Target, the small subunit of bacterial exodeoxyribonuclease 7: MPEPIDAMSFEDALSELERIVRGLEGGQMKLEDAISAYERGAALRRHCDAKLGEAEMRVRAIVQNDDGTTGTEPLADTGESGR

Starting antibody Fv: VH: QVQLQQSGPRLVRPSQTLSLTCAISGDSIISIHYAWSWIRQSPSRGLEWLGRTDPFVPDGNEYAVSVKSRITVNPDTSRNQFTLQLNSVTPEDTALYYCARDHISGRSAILDYWGQGTLVTVSS VL: QSALTQPASVSGSPGQSITISCTGTSSNIGAGNYVTWYQQHPDKAPKVLLYYVSKRASGVSSRFSGSKSGNTASLTISGLQAEDQADYHCSSVSPGYGHVFGGGTKLTVL

A model of the two together, with the target as the first chain:
Amino acid sequence: MPEPIDAMSFEDALSELERIVRGLEGGQMKLEDAISAYERGAALRRHCDAKLGEAEMRVRAIVQNDDGTTGTEPLADTGESGR
Amino acid sequence: QVQLQQSGPRLVRPSQTLSLTCAISGDSIISIHYAWSWIRQSPSRGLEWLGRTDPFVPDGNEYAVSVKSRITVNPDTSRNQFTLQLNSVTPEDTALYYCARDHISGRSAILDYWGQGTLVTVSS
Amino acid sequence: QSALTQPASVSGSPGQSITISCTGTSSNIGAGNYVTWYQQHPDKAPKVLLYYVSKRASGVSSRFSGSKSGNTASLTISGLQAEDQADYHCSSVSPGYGHVFGGGTKLTVL
Repeated sequence: MPEPIDAMSFEDALSELERIVRGLEGGQMKLEDAISAYERGAALRRHCDAKLGEAEMRVRAIVQNDDGTTGTEPLADTGESGR
Repeated sequence: QVQLQQSGPRLVRPSQTLSLTCAISGDSIISIHYAWSWIRQSPSRGLEWLGRTDPFVPDGNEYAVSVKSRITVNPDTSRNQFTLQLNSVTPEDTALYYCARDHISGRSAILDYWGQGTLVTVSS
Repeated sequence: QSALTQPASVSGSPGQSITISCTGTSSNIGAGNYVTWYQQHPDKAPKVLLYYVSKRASGVSSRFSGSKSGNTASLTISGLQAEDQADYHCSSVSPGYGHVFGGGTKLTVL
């Protein structure tokens, strides 16, 4: 029943990533399962990075509004995350 | 194909320990995606989550506040099963007990496979 | 005590649509937490019907749909059929509890 990673919020992806890291550090799994966990963790990390990049672009748009009005434009779908 | 099979006594006296076992087939108890929960159901309180074990992570157990002082959920990874122990029971613990596979993600919790249920009566 | 409020019963005739509400608080549904719906026939364990508010479990008819607004989730069953007669439970996530459930709704198909 896992959610597709690209549909996950930053907070949900980070929560799952933290669980995977704790499991890998615990060392209680077979090699195949550890590889699968590592692969999923890497995908979650990339997704978290993308979400952080989107947030950074949005903050820049707010800061550049010079008339004192709070206005935000939707961030471009450019993926300026820290890949 | 995932199956959860429950076992354990159906009658327990007050002040004793309620103990149930859930055997897992078609899945591994150590799982990247799933933890393992106990739930009970009574006419007066409906469905009530009791606690879970998550053997994938260290310190992976969580318990409902209402029973936290009396409950233990333990995995047995060699037998691919987990147990419920509820201490110091009273007649208010009479209920239909279920084990279930628990998918935990930040803001979601889903019980997708359930055991057959065990009606446990606590009677003096 | 259920953390989520559901009506105790709902009824409808075959072919009609009905809606079952599930109202929580700002600490669970209102915090943006997802909602899961379970269907339970007599003497059977519950089974997942919808999760993530509106996503249907495998094999669940498109007659079942879900939504959420504010603190309230809704399950809608269109084109009621006799086999829909069951108890329906909603659940969400709450700090300190893991799973929180509604009190359940008995659906009667007339």

The site is a largely helical surface plus the target's N-terminal loop. Heavy-chain CDR-H1 and CDR-H2 gather around target Arg19, which forms a salt bridge with heavy-chain Asp54. CDR-H3 reaches target Asp12 and Met1, and the light chain rests against target Met1 and Glu3. Numbering is sequential along each chain. Structures and outcomes are all computed, so a prediction rather than an assay settles each round. Edits are made on the template, the best design so far, which is initially the starting Fv.

Round 1 is heavy-chain I32N. In CDR-H1, Ile32 packs against target Ile20, Ala37 and Arg40, and its backbone hydrogen-bonds to target Arg19. As far as binding the target goes, I32N is predicted to be detrimental, and the template stays. The variant cannot be placed confidently, so its contacts are unknown. A polar amide is probably a poor substitute for hydrocarbon on this mostly nonpolar patch.

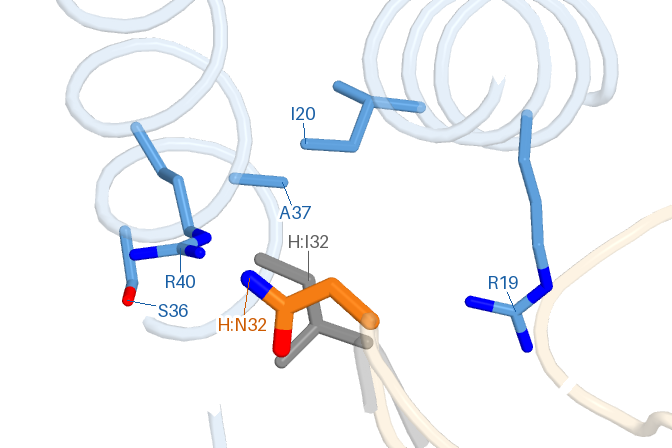
Heavy-chain I32N, with the old side chain in gray, the new one in orange, and target Arg19, Ile20, Ser36, Ala37 and Arg40 in blue. Only one of the repeated predictions is pictured each time, with dashes for its possible hydrogen bonds; the discussion ignores those that don't recur across predictions.

Round 2 is heavy-chain I32T, replacing the same isoleucine beside target Ile20, Ala37 and Arg40. Carrying I32T, the binder is impaired in predicted binding relative to the template, and the edit is dropped. No reliable pose emerges. Threonine keeps the beta branch but is shorter and bears a hydroxyl, which suggests that branching alone is not enough.

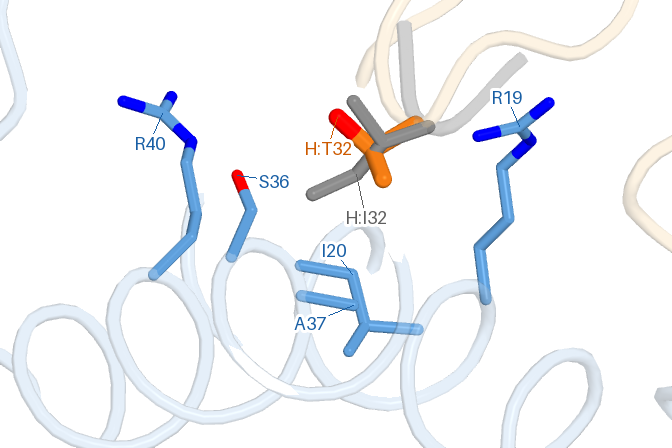
Heavy-chain I32T beside target Arg19, Ile20, Ala37 and Arg40.

Round 3 is heavy-chain I110T in CDR-H3, where Ile110 lies against target Met1. With I110T, the modelled association is on par with the template, which is retained. Thr110 still touches Met1, so this contact appears to tolerate a smaller, more polar side chain.

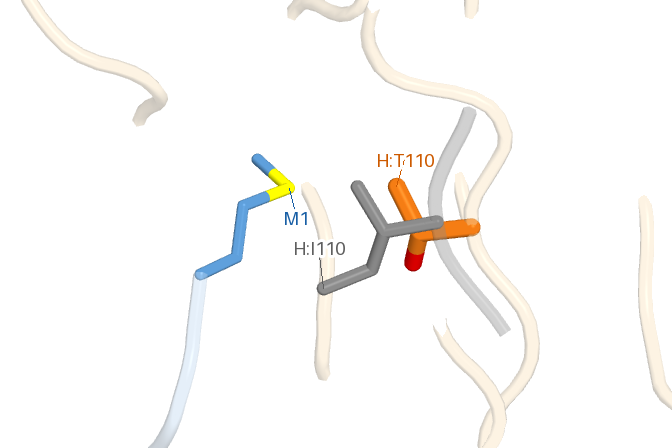
Heavy-chain I110T beside target Met1.

Round 4 is heavy-chain F56R. The CDR-H2 phenylalanine covers target Arg19, Ile20, Gly23 and Met29. With F56R, the binder is expected to bind far worse, and the template stands. The new contacts are uncertain. Arginine likely forfeits the ring's nonpolar packing while bringing a positive charge close to target Arg19.

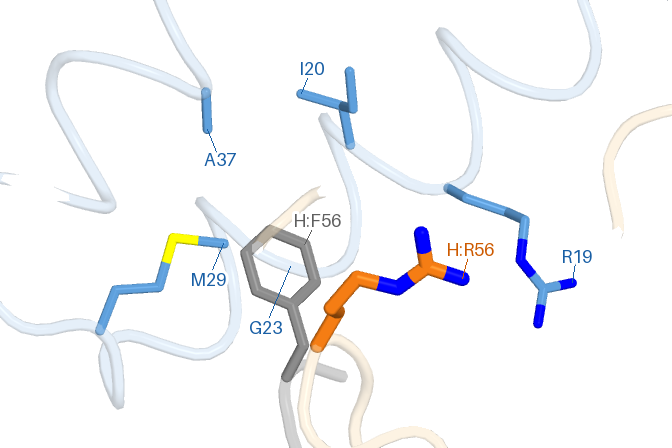
Heavy-chain F56R with target Arg19, Ile20, Gly23, Met29 and Ala37.

Round 5 is heavy-chain S31D in CDR-H1. Ser31 hydrogen-bonds to target Arg19 through its backbone. For predicted binding, S31D is strongly detrimental, and it is not kept. There is no dependable pose, and the old contact does not explain the loss, since aspartate offers the same backbone. The added charge or bulk may disturb the loop.

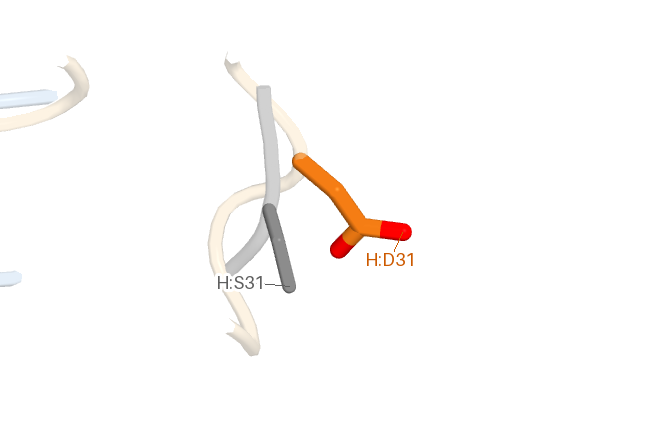
Heavy-chain S31D, with no target residue near enough to be drawn.

Round 6 pairs heavy-chain S31Q and P58W. Ser31 makes its backbone bond to target Arg19, while Pro58 in CDR-H2 rests on target Arg22 and Gly26 and makes a backbone hydrogen bond to Arg22. Carrying both edits, the binder is severely impaired in modelled binding, so the template is unchanged. Neither new residue can be located reliably. Both add bulk, and losing proline may loosen CDR-H2, but the two effects cannot be separated.

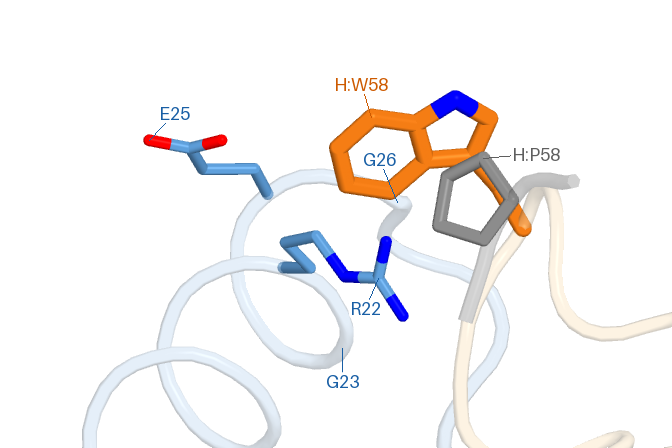
Heavy-chain P58W with target Arg22, Gly23, Glu25 and Gly26.

Round 7 is heavy-chain F56L, exchanging the ring over target Arg19, Ile20, Gly23 and Met29 for a branched aliphatic group. The computed association is disfavored relative to the template, and Phe56 stays. The variant's placement is uncertain. The loss is milder than with arginine, suggesting that nonpolar character helps but a broad, flat ring better covers the helix surface left open by target Gly23.

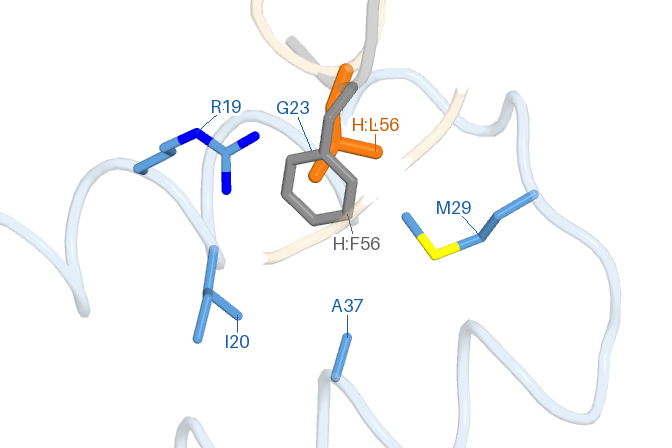
Heavy-chain F56L, laid onto the earlier design's pose, with target Arg19, Ile20, Gly23, Met29 and Ala37.

Round 8 is heavy-chain F56N, putting a small amide where the ring meets that same patch around target Ile20 and Met29. As for F56N, the binder ends up binding far worse in the prediction, and the edit is discarded. No trustworthy contacts are available. Asparagine is uncharged, so losing the large nonpolar surface seems sufficient for a heavy penalty even without charge repulsion.

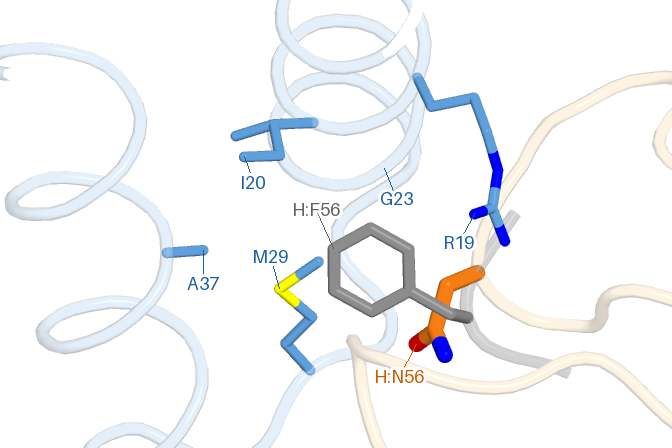
Heavy-chain F56N near target Arg19, Ile20, Gly23 and Met29.

Round 9 combines heavy-chain I32V and V57A. Ile32 sits against target Ile20, Ala37 and Arg40, and Val57 in CDR-H2 leans on target Arg19 and Arg22. As far as predicted binding goes, the pair is detrimental, and the template stays. The pose is unresolved. Both edits trim hydrocarbon without adding polar groups, so looser packing is a plausible cause, though either edit could be responsible.

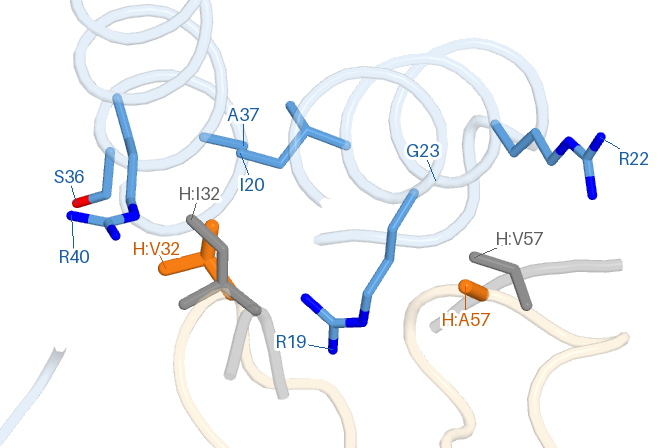
Heavy-chain I32V and V57A with target Arg19, Ile20, Arg22, Ala37 and Arg40.

Round 10 is heavy-chain H33W. In CDR-H1, His33 contacts target Pro2 and Arg40. Carrying H33W, the binder is impaired in computed binding, and the edit is set aside. Where the tryptophan settles is unclear. Its fused rings may be too large for the space by those two target residues.

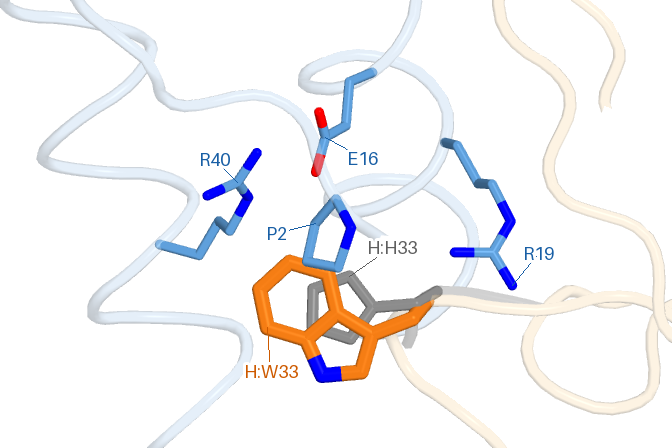
Heavy-chain H33W with target Pro2, Glu16, Arg19 and Arg40.

Round 11 is heavy-chain I32E, introducing an acid where isoleucine touches target Ile20, Ala37 and Arg40. For this binder, the predicted association is disfavored relative to the template, which keeps Ile32. No confident arrangement is found. Glutamate could in principle pair with target Arg19 or Arg40, but any such attraction apparently fails to repay the lost nonpolar packing.

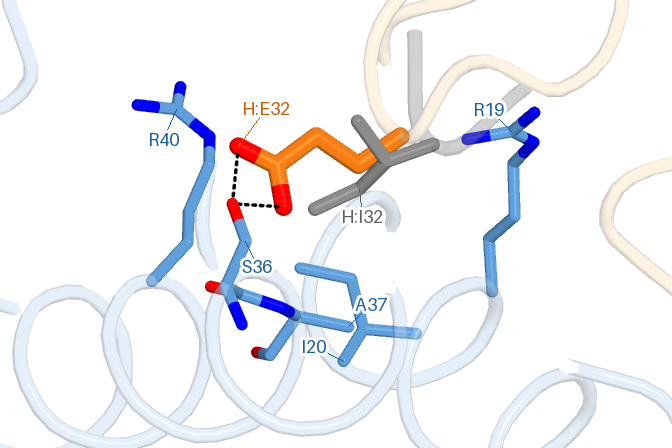
Heavy-chain I32E near target Arg19, Ile20, Ala37 and Arg40.

Round 12 is heavy-chain H103F in CDR-H3, where His103 only grazes target Met1 and Pro2. With H103F, the binder is expected to bind better, and it becomes the template. Phe103 packs against both residues. Elsewhere, light-chain Tyr34 gains a hydrogen bond to target Asp12, while heavy-chain Arg107 loses its backbone bond to that aspartate. The larger, less polar ring probably makes a better partner for the methionine and proline side chains.

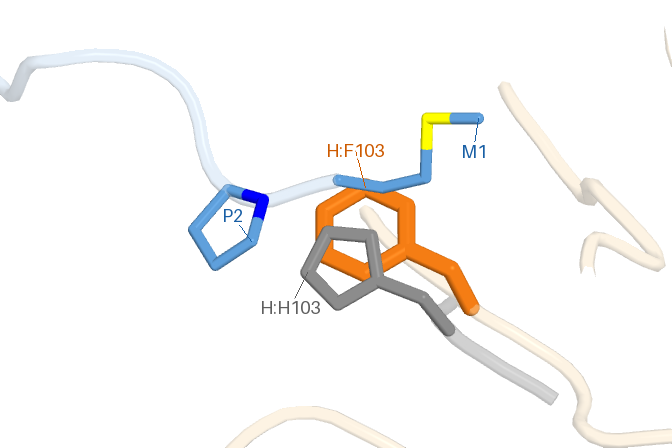
Heavy-chain H103F beside target Met1 and Pro2.

Round 13 is heavy-chain R107N. In the template, this CDR-H3 arginine forms a salt bridge with target Asp12. As far as binding the target goes, R107N is predicted to be beneficial, and it joins H103F in the template. Asn107 hydrogen-bonds to target Asp12, Ser15 and the backbone of Glu11, and heavy-chain Ile104 now meets target Arg19. The shorter amide may let the loop sit closer, with hydrogen bonds that outweigh the charge pair made by a long, flexible arginine.

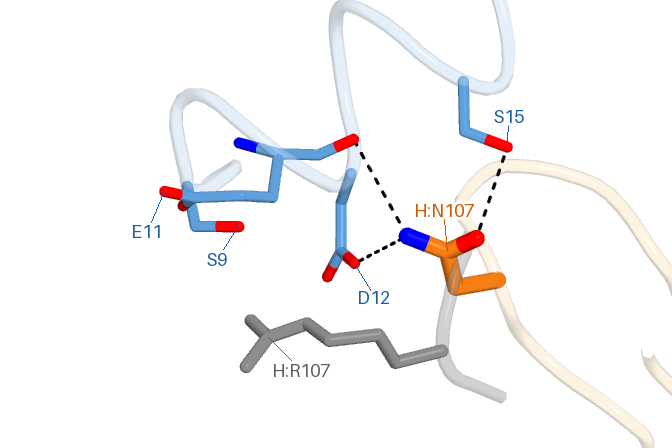
Heavy-chain R107N with target Ser9, Glu11, Asp12 and Ser15.

Round 14 is heavy-chain N107S, shortening the residue that bonds to target Glu11, Asp12 and Ser15. Carrying N107S, the binder is impaired in modelled binding relative to the template, so Asn107 stays. Ser107 bonds only to target Asp12, through backbone and side chain, and light-chain Tyr34 loses both its hydrogen bond and its packing there. Serine probably lacks the reach and the paired donor and acceptor groups that let asparagine span neighboring residues on the helix.

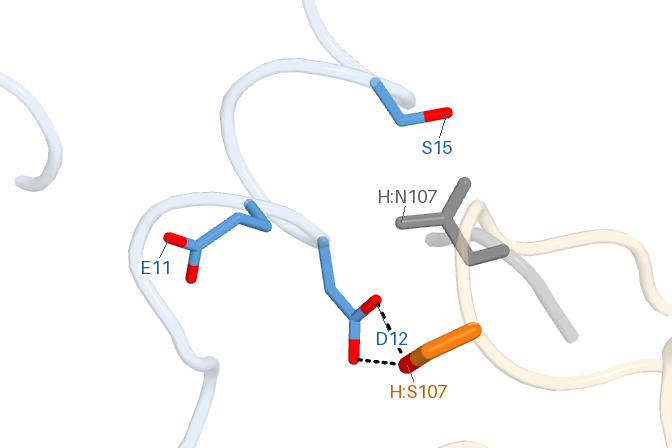
Heavy-chain N107S with target Glu11, Asp12 and Ser15.

Round 15 combines heavy-chain H33F and light-chain G32N. Heavy-chain His33 lies against target Pro2 and Arg40, while light-chain Gly32 in CDR-L1 has no consistent target contact. With both edits, the computed association is favored over the template, and both are carried forward. Phe33 keeps the histidine's partners, and light-chain Asn32 likewise finds no steady contact. Heavy-chain Ser105 gains a hydrogen bond to target Arg40, and the backbone of heavy-chain Gly106 gains one to target Glu16, while heavy-chain Asn107 loses its bond to target Glu11. Phenylalanine may offer nonpolar packing without tryptophan's bulk, but the light-chain edit could act indirectly on CDR-H3, so neither earns the credit alone.

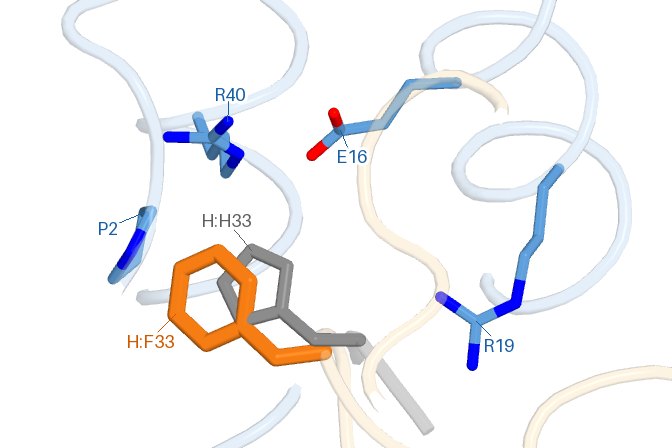
Heavy-chain H33F with target Pro2, Glu16, Arg19 and Arg40.

The best design overall carries heavy-chain H33F, H103F and R107N with light-chain G32N. It is predicted to bind far better than the starting Fv, with moderate confidence in the modelled interface.

Final sequence: VH: QVQLQQSGPRLVRPSQTLSLTCAISGDSIISIFYAWSWIRQSPSRGLEWLGRTDPFVPDGNEYAVSVKSRITVNPDTSRNQFTLQLNSVTPEDTALYYCARDFISGNSAILDYWGQGTLVTVSS VL: QSALTQPASVSGSPGQSITISCTGTSSNIGANNYVTWYQQHPDKAPKVLLYYVSKRASGVSSRFSGSKSGNTASLTISGLQAEDQADYHCSSVSPGYGHVFGGGTKLTVL

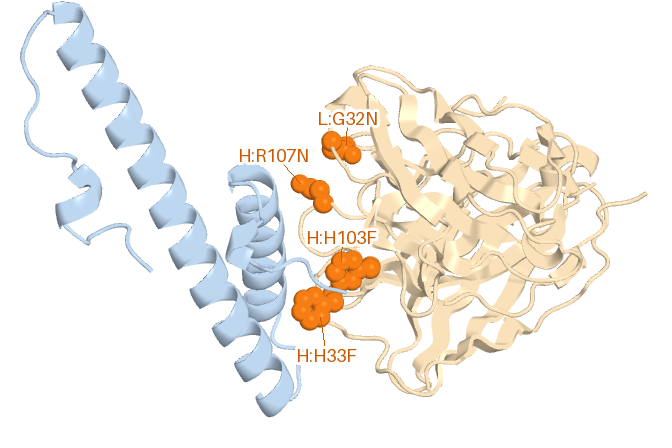
The whole final complex, with the target in pale blue, the binder in pale orange, and side chains that differ from the start as orange spheres.

The predictions favor a binder that surrounds target Arg19 and covers the nonpolar surface beside it. That means an aromatic ring at heavy-chain 56 and a full-sized aliphatic side chain at heavy-chain 32, where phenylalanine and isoleucine beat every replacement tried. Around them sit heavy-chain Val57, the CDR-H1 backbone bonds and the heavy-chain Asp54 salt bridge, whose own contribution is untested.

At the target's N-terminus, they favor phenylalanine at heavy-chain 103 and, at least alongside light-chain Asn32, at heavy-chain 33. Heavy-chain 110 accepts either isoleucine or threonine. At target Asp12 and Ser15, they favor a compact amide at heavy-chain 107 over arginine or serine, with light-chain Tyr34 also engaging Asp12.

The changes to avoid, on these predictions, are polar or charged side chains at heavy-chain 32 and 56, leucine at 56, tryptophan at 33 and aspartate at 31. Enlarging heavy-chain 31 and 58 together, or trimming 32 and 57 together, is also disfavored. Although the site is rich in charged residues, close nonpolar packing and well-placed hydrogen bonds appear to serve better than simply offering an opposite charge.